User: How can a nanobody grip a site that combines an exposed strand, hydrophobic side chains, histidines and several positive charges? The target is a bacterial CarD family transcriptional regulator.

Target sequence: MYDVGDKVVYPHHGAGTVVKKEKREVLGEQREYLTIKILHNDMTVQVPSENADKVGLRRVIGEKEIGGVLTALTGVSTEMPKNWNRRFKHNRDKMKTGDILELAEVVRNLALRDREKGLSTGEKQMFVKAKKILASELMYAKDMDEETCADWLEEVLASDSPPKKKPAAKKKAAAAATA

Starting nanobody: DVQLVESGGGLVQAGGSLRVSCAASGRTSIIAIMGWFRQAPGKEREFVAAIAFEGGPLYYADSVKGRFTISRDSAKNTVYLQMNSLKPEDTAVYYCAASPRKDTGGLYEPGFYDYWGQGTQVTVSS

Reply: It has to replace the water around polar groups with suitable partners while covering nonpolar surface. All structures and binding effects here are computed, not measured. Numbering is sequential along each chain. Mutations are always in the binder, and each variant is compared with the parent, the best design so far.

User: Would you keep the variant with p.Gly56Lys and p.Asp103Asn or drop it?

Reply: Drop it; predicted binding suffers badly. In the parent, CDR2's Gly56 grazes target Tyr33, Gln46 and Pro48, while CDR3's Asp103 hydrogen-bonds to target His12. The variant has no reliable modelled placement, and neither mutation can be singled out.

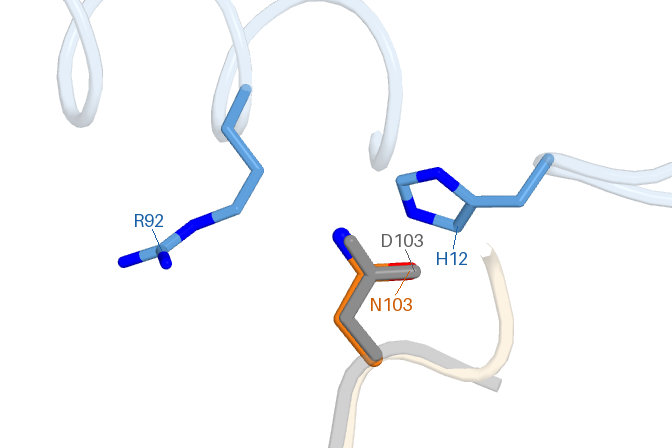
Position 103 in the variant overlaid on the parent's pose, near target His12 and Arg92, with p.Asp103Asn shown as old side chain gray and new orange, and target residues blue. Dashes in these pictures mark polar contacts in a single prediction; the text counts only contacts that most of the models share.

User: Would p.Gly55Tyr likely compromise the binder's hold?

Reply: Unlikely; the predicted hold tightens. This CDR2 position retains its backbone hydrogen bond to target Asn51, and the ring now lies against target Asn51, Lys54 and Val55. Covering that surface plausibly outweighs binder Pro57's lost packing with target Val55. This becomes the parent.

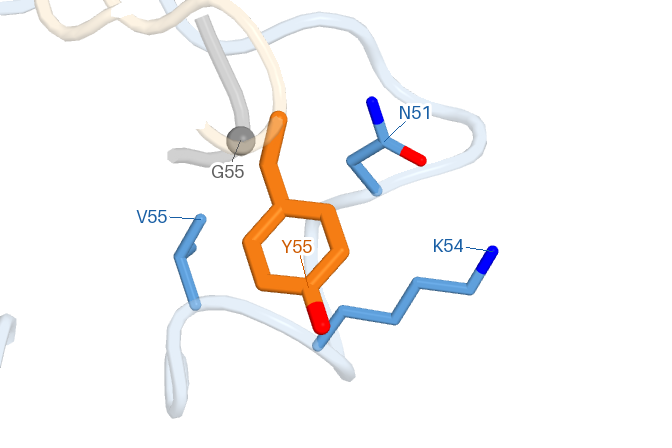
The p.Gly55Tyr site with target Asn51, Lys54 and Val55.

User: True or false: p.Asp103Ser would boost predicted affinity.

Reply: False; computed affinity stays level. Aspartate hydrogen-bonds to target His12 and rests against it and target Lys96, whereas serine only brushes His12. Those contacts seem dispensable, though the parent stays.

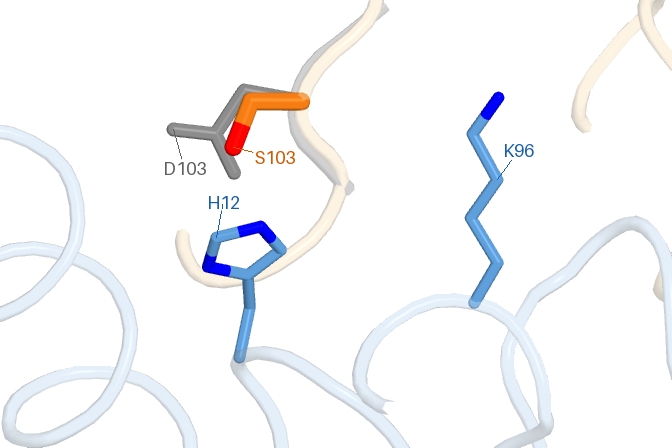
The p.Asp103Ser site with target His12 and Lys96.

User: Keep or drop p.Pro57Lys?

Reply: Drop it; predicted binding falls sharply. This CDR2 proline lightly touches target Tyr10, Val55 and the stretch from Val45 to Pro48. With lysine, no dependable binding arrangement emerges. Proline may brace the loop, or a charge may suit these largely nonpolar surroundings poorly.

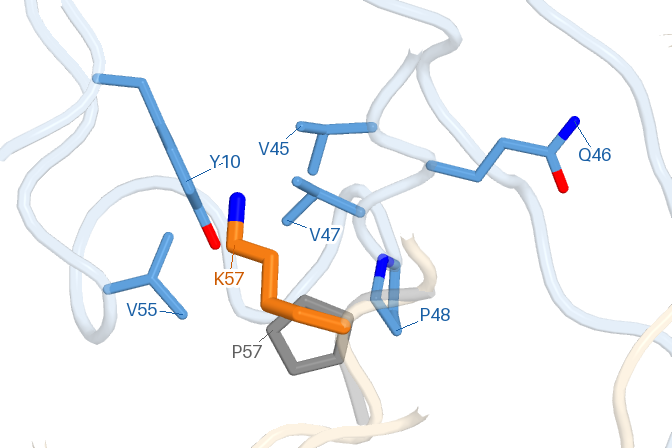
The p.Pro57Lys variant overlaid on the parent's pose, with target Tyr10, Val45 to Pro48, and Val55.

User: Is p.Gly105Pro likely to weaken the hold?

Reply: Unlikely; the modelled hold stays the same. This CDR3 glycine's backbone hydrogen bond to target Lys129 gives way to proline packing against target His12 and His13. Hydrogen bonding to target His13 passes from binder Thr104 to Asp103. The exchange looks even, and glycine stays.

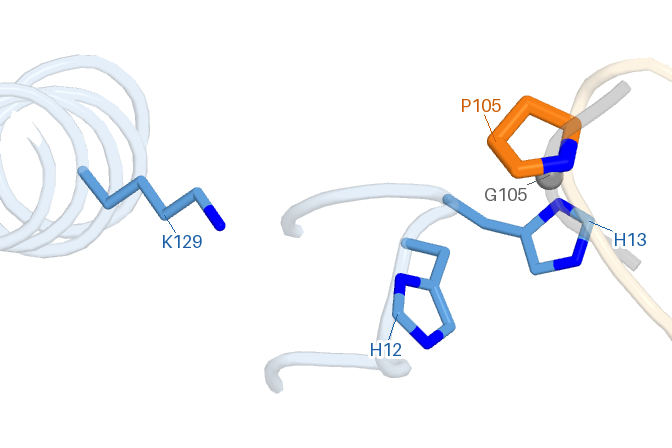
The p.Gly105Pro site with target His12, His13 and Lys129.

User: True or false: p.Leu107Val would raise predicted affinity.

Reply: False; it is expected to stay level. Leucine at this CDR3 position has no consistent target contact. Valine meets target Met43 and binder Pro57 regains target Val55, but the added packing brings no evident benefit, so the parent stands.

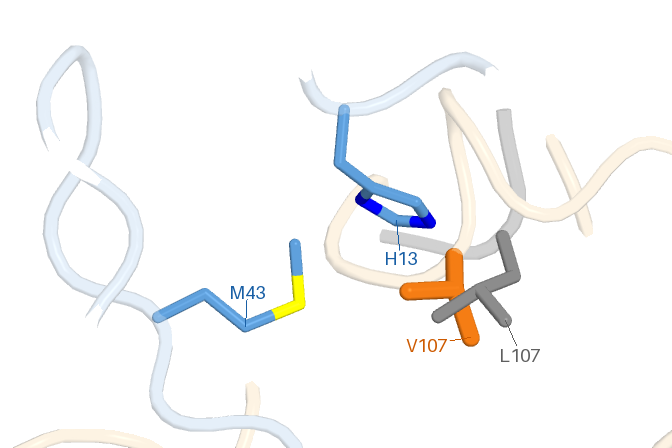
The p.Leu107Val site with target His13 and Met43.

User: Would you keep p.Gly56Trp together with p.Asp103Tyr?

Reply: Either way; predicted binding doesn't shift. Tryptophan reaches far beyond glycine, lying against target Val26, Leu27, Arg31 and Pro48, with a backbone hydrogen bond to target Tyr33. Tyr103 still contacts target His12 and Lys96 but loses the hydrogen bond. The effects might cancel or both be small. Neither mutation is carried forward.

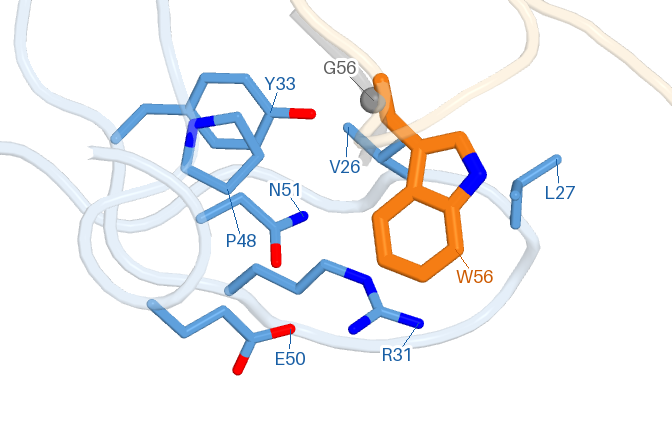
The p.Gly56Trp site with target Val26, Leu27, Arg31, Tyr33 and Pro48.

User: Would p.Leu58Thr compromise the hold?

Reply: Probably not; the predicted hold is unchanged. This CDR2 residue loses its packing against target Tyr33 but keeps its backbone pairing with target Gln46, which may matter more. Binder Asp62 loses both a hydrogen bond to target Thr44 and an unfavorable approach to target Asp42. Leucine stays.

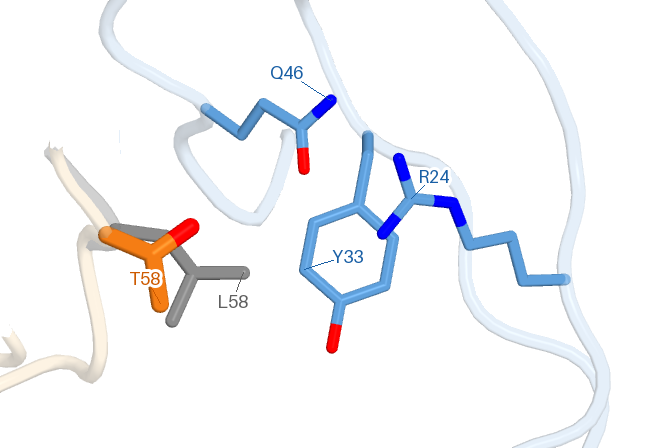
The p.Leu58Thr site with target Arg24, Tyr33 and Gln46.

User: True or false: p.Leu58Lys with p.Tyr108Leu would improve predicted affinity.

Reply: False; computed affinity holds steady. Lys58 keeps the backbone pairing but trades target Tyr33 for a position near the like-charged target Arg24. In CDR3, Leu108 contacts target Met43, as tyrosine does, and adds target Asn41. Packing against Met43 also shifts from binder Phe47 to Tyr59. The pair is tolerated but not adopted.

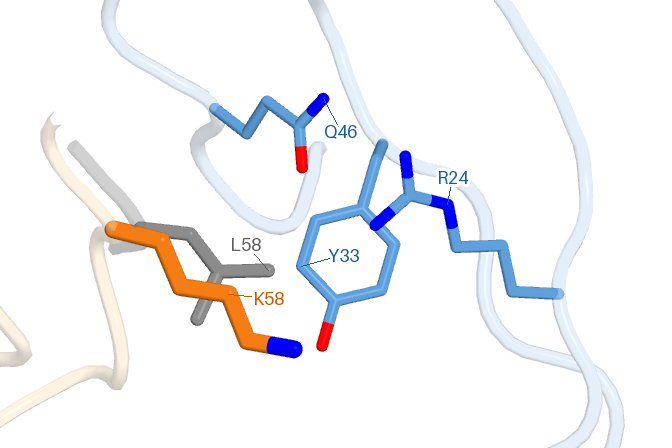
The p.Leu58Lys site with target Arg24, Tyr33 and Gln46.

User: Keep or drop p.Gly106Ser?

Reply: Either would do; modelled binding is much the same. This CDR3 glycine just skims target Lys129, and serine finds no lasting partner, perhaps because it is short and uncharged. The parent remains.

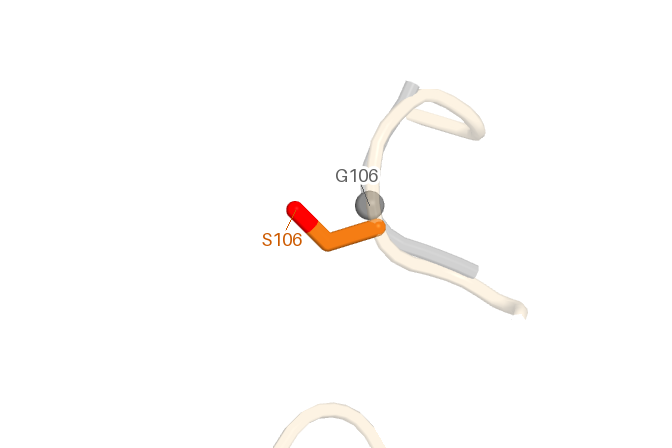
The p.Gly106Ser site, with no target residue near enough to draw.

User: Would p.Gly106Asp loosen the hold?

Reply: Unlikely; the hold is predicted to tighten. Glycine's glancing contact becomes a salt bridge with target Lys129. Since serine changes little, the negative charge is the probable reason. The parent now carries Tyr55 and Asp106.

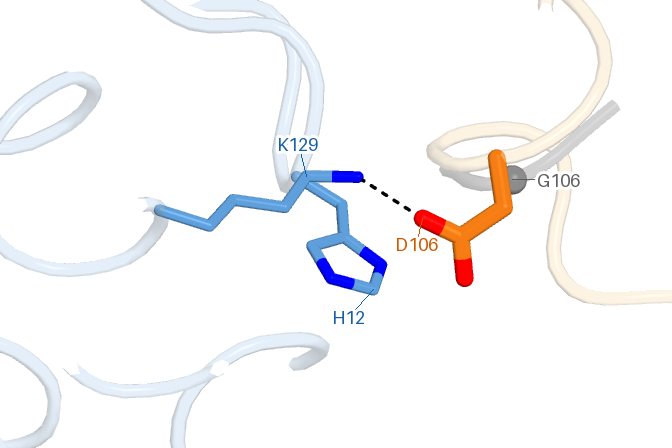
The p.Gly106Asp site with target His12 and Lys129.

User: True or false: p.Tyr59Leu would boost predicted affinity.

Reply: False; expected affinity stays level. This CDR2 tyrosine hydrogen-bonds to target Tyr10 and packs against target Tyr10, His13 and Val45. Leucine retains only Val45, and binder Tyr108 disengages from target His13. The contacts don't explain why this costs so little. Tyrosine stays.

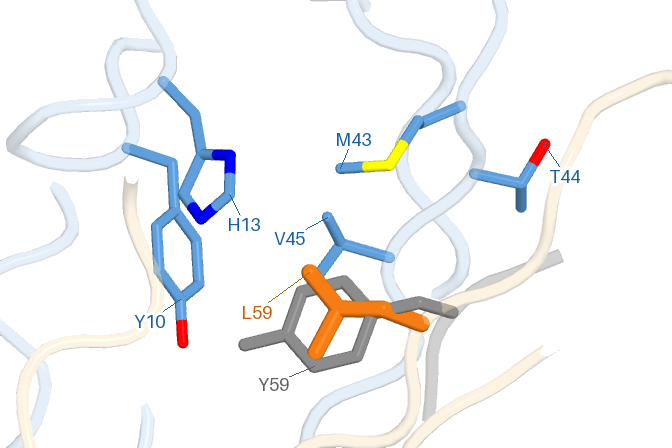
The p.Tyr59Leu site with target Tyr10, His13 and Met43 to Val45.

User: Would you keep or drop p.Leu58Ile plus p.Thr104Tyr?

Reply: Drop it; predicted binding is far poorer. Ile58 preserves the backbone pairing but leaves target Tyr33. In CDR3, Thr104 hydrogen-bonds to target His13 through backbone and side chain, while tyrosine scarcely reaches it. The ring may fit badly, but the two mutations cannot be separated.

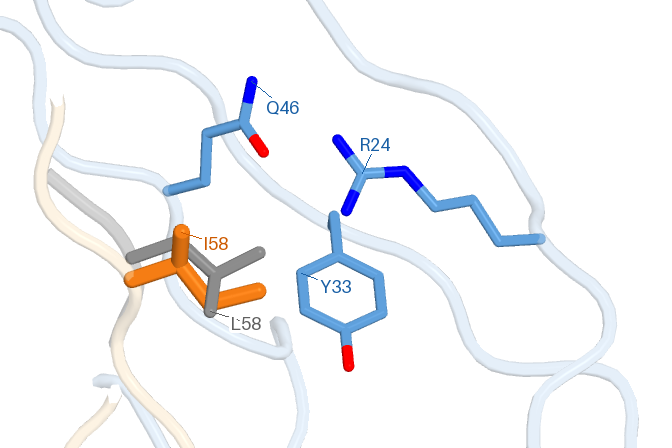
The p.Leu58Ile site with target Arg24, Tyr33 and Gln46.

User: Would p.Gly105Asn compromise the hold?

Reply: Yes, severely, in the predictions. Asparagine keeps the backbone bond to target Lys129 and adds packing and a hydrogen bond with target His12, while binder Tyr108 stops packing against target His13. These contacts don't explain so large a loss, and glycine stays.

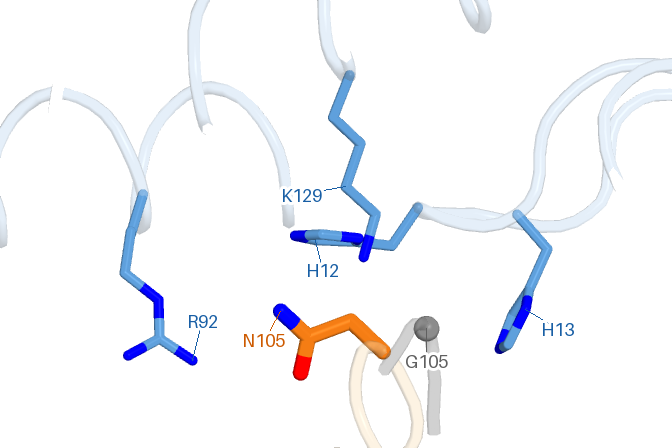
The p.Gly105Asn site with target His12, His13, Arg92 and Lys129.

User: True or false: p.Leu58Val would increase predicted affinity.

Reply: False; computed affinity goes down, so leucine stays. Valine keeps the backbone pairing and packs against target Gln46 instead of Tyr33, and binder Tyr108 lets go of target His13. Threonine has a similar shape and also loses Tyr33 without penalty, albeit in an earlier parent, so the cause is unclear.

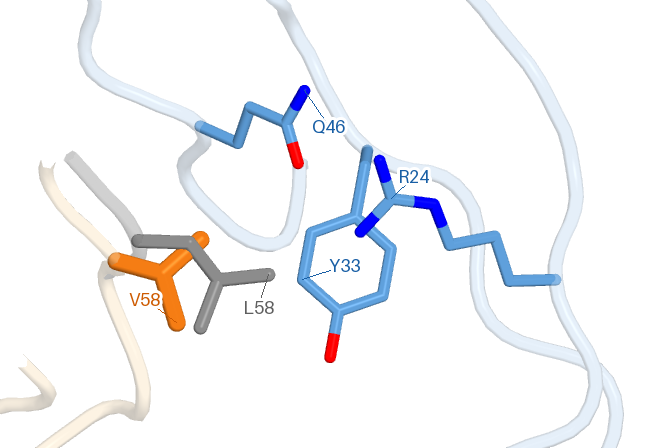
The p.Leu58Val site with target Arg24, Tyr33 and Gln46.

User: Keep or drop p.Gly105Ser?

Reply: Drop it; predicted binding suffers, though less than with asparagine. Serine retains the backbone bond to target Lys129 and adds contact with target His12. Proline's tolerance argues against bulk alone as the cause. Polar side chains may fit poorly here, or the loop may be less forgiving with Asp106, which the proline variant lacks.

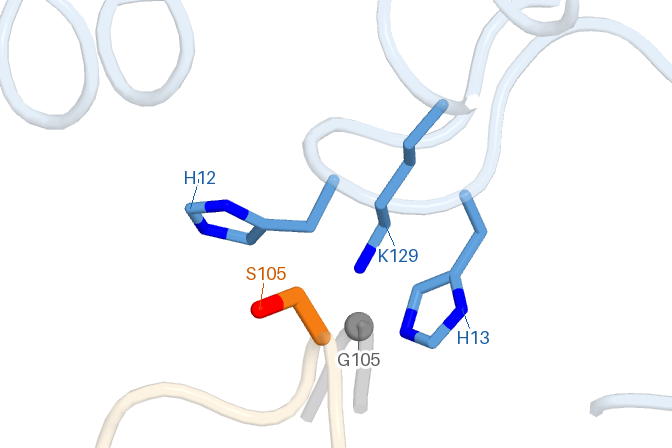
The p.Gly105Ser site with target His12, His13 and Lys129.

User: Would p.Arg101Ser with p.Tyr108Asp weaken the hold?

Reply: Unlikely; the modelled hold tightens. Neither residue at CDR3 position 101 makes steady target contact. Asp108 stays against target Met43 but gives up tyrosine's packing and hydrogen bond with target His13. Binder Tyr59 gains target Met43, while binder Asp62 loses bonds to target Lys37 and Asp42.

The contacts offer no clear explanation. Both mutations make CDR3 more negative, which may suit the site's basic residues, but neither can be credited alone. Both enter the parent.

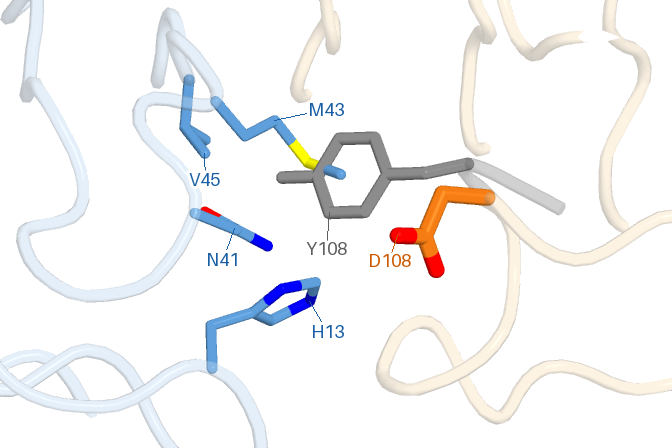
The p.Tyr108Asp site with target His13, Asn41, Met43 and Val45.

User: True or false: p.Tyr55Arg with p.Asp106Asn would boost predicted affinity.

Reply: False; expected affinity drops steeply, and the parent stands. Arg55 abandons tyrosine's patch at target Asn51, Lys54 and Val55, lying against the like-charged target Arg31 with a backbone bond to target Tyr33. Asn106 reduces the salt bridge with target Lys129 to a hydrogen bond. Either change could contribute.

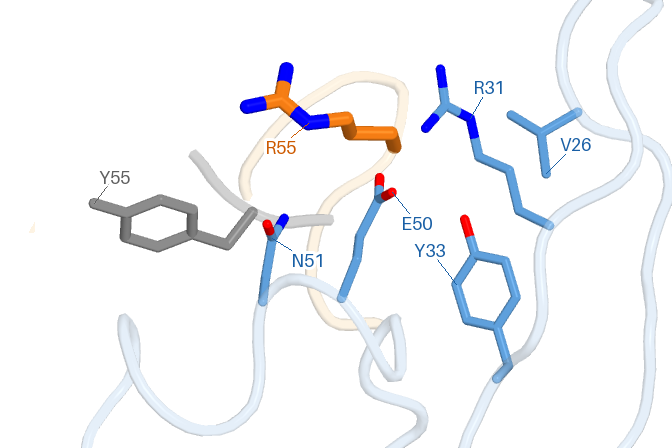
The p.Tyr55Arg site with the parent overlaid on the new pose, showing target Val26, Arg31, Tyr33, Glu50 and Asn51.

User: Which design comes out best overall?

Reply: The one carrying p.Gly55Tyr, p.Arg101Ser, p.Gly106Asp and p.Tyr108Asp. Its predicted binding is far better than the starting nanobody's, and its interface is modelled with confidence.

Final sequence: DVQLVESGGGLVQAGGSLRVSCAASGRTSIIAIMGWFRQAPGKEREFVAAIAFEYGPLYYADSVKGRFTISRDSAKNTVYLQMNSLKPEDTAVYYCAASPSKDTGDLDEPGFYDYWGQGTQVTVSS

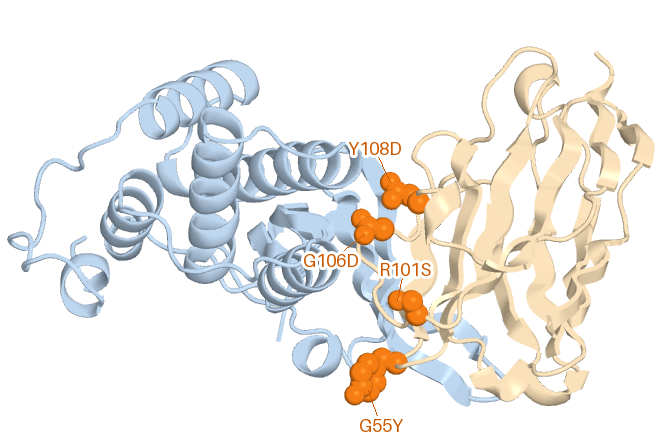
The final complex, with the target pale blue, the binder pale orange and side chains that differ from the start as orange spheres.

User: What does this target want from a binder?

Reply: The predictions favor a core in which binder Leu58 and framework Tyr60 pair their backbones with target Gln46 and Thr44, while Phe47 and Tyr59 cover target Met43 and Thr104 hydrogen-bonds to target His13. The clearest gains come from an aromatic ring at binder position 55, against target Asn51, Lys54 and Val55, and a carboxylate at 106, facing target Lys129. Binder Ser101 and Asp108 are favored as a pair.

In the binder, they favor keeping proline at 57, leucine at 58 and glycine at 105, while 59, 103 and 107 tolerate the single substitutions tried. They disfavor lysine at 57, valine at 58, and asparagine or serine at 105. Also disfavored, though tested only as pairs, are Lys56 with Asn103, Ile58 with Tyr104, and Arg55 with Asn106. Extra contacts alone are a poor guide to predicted binding here.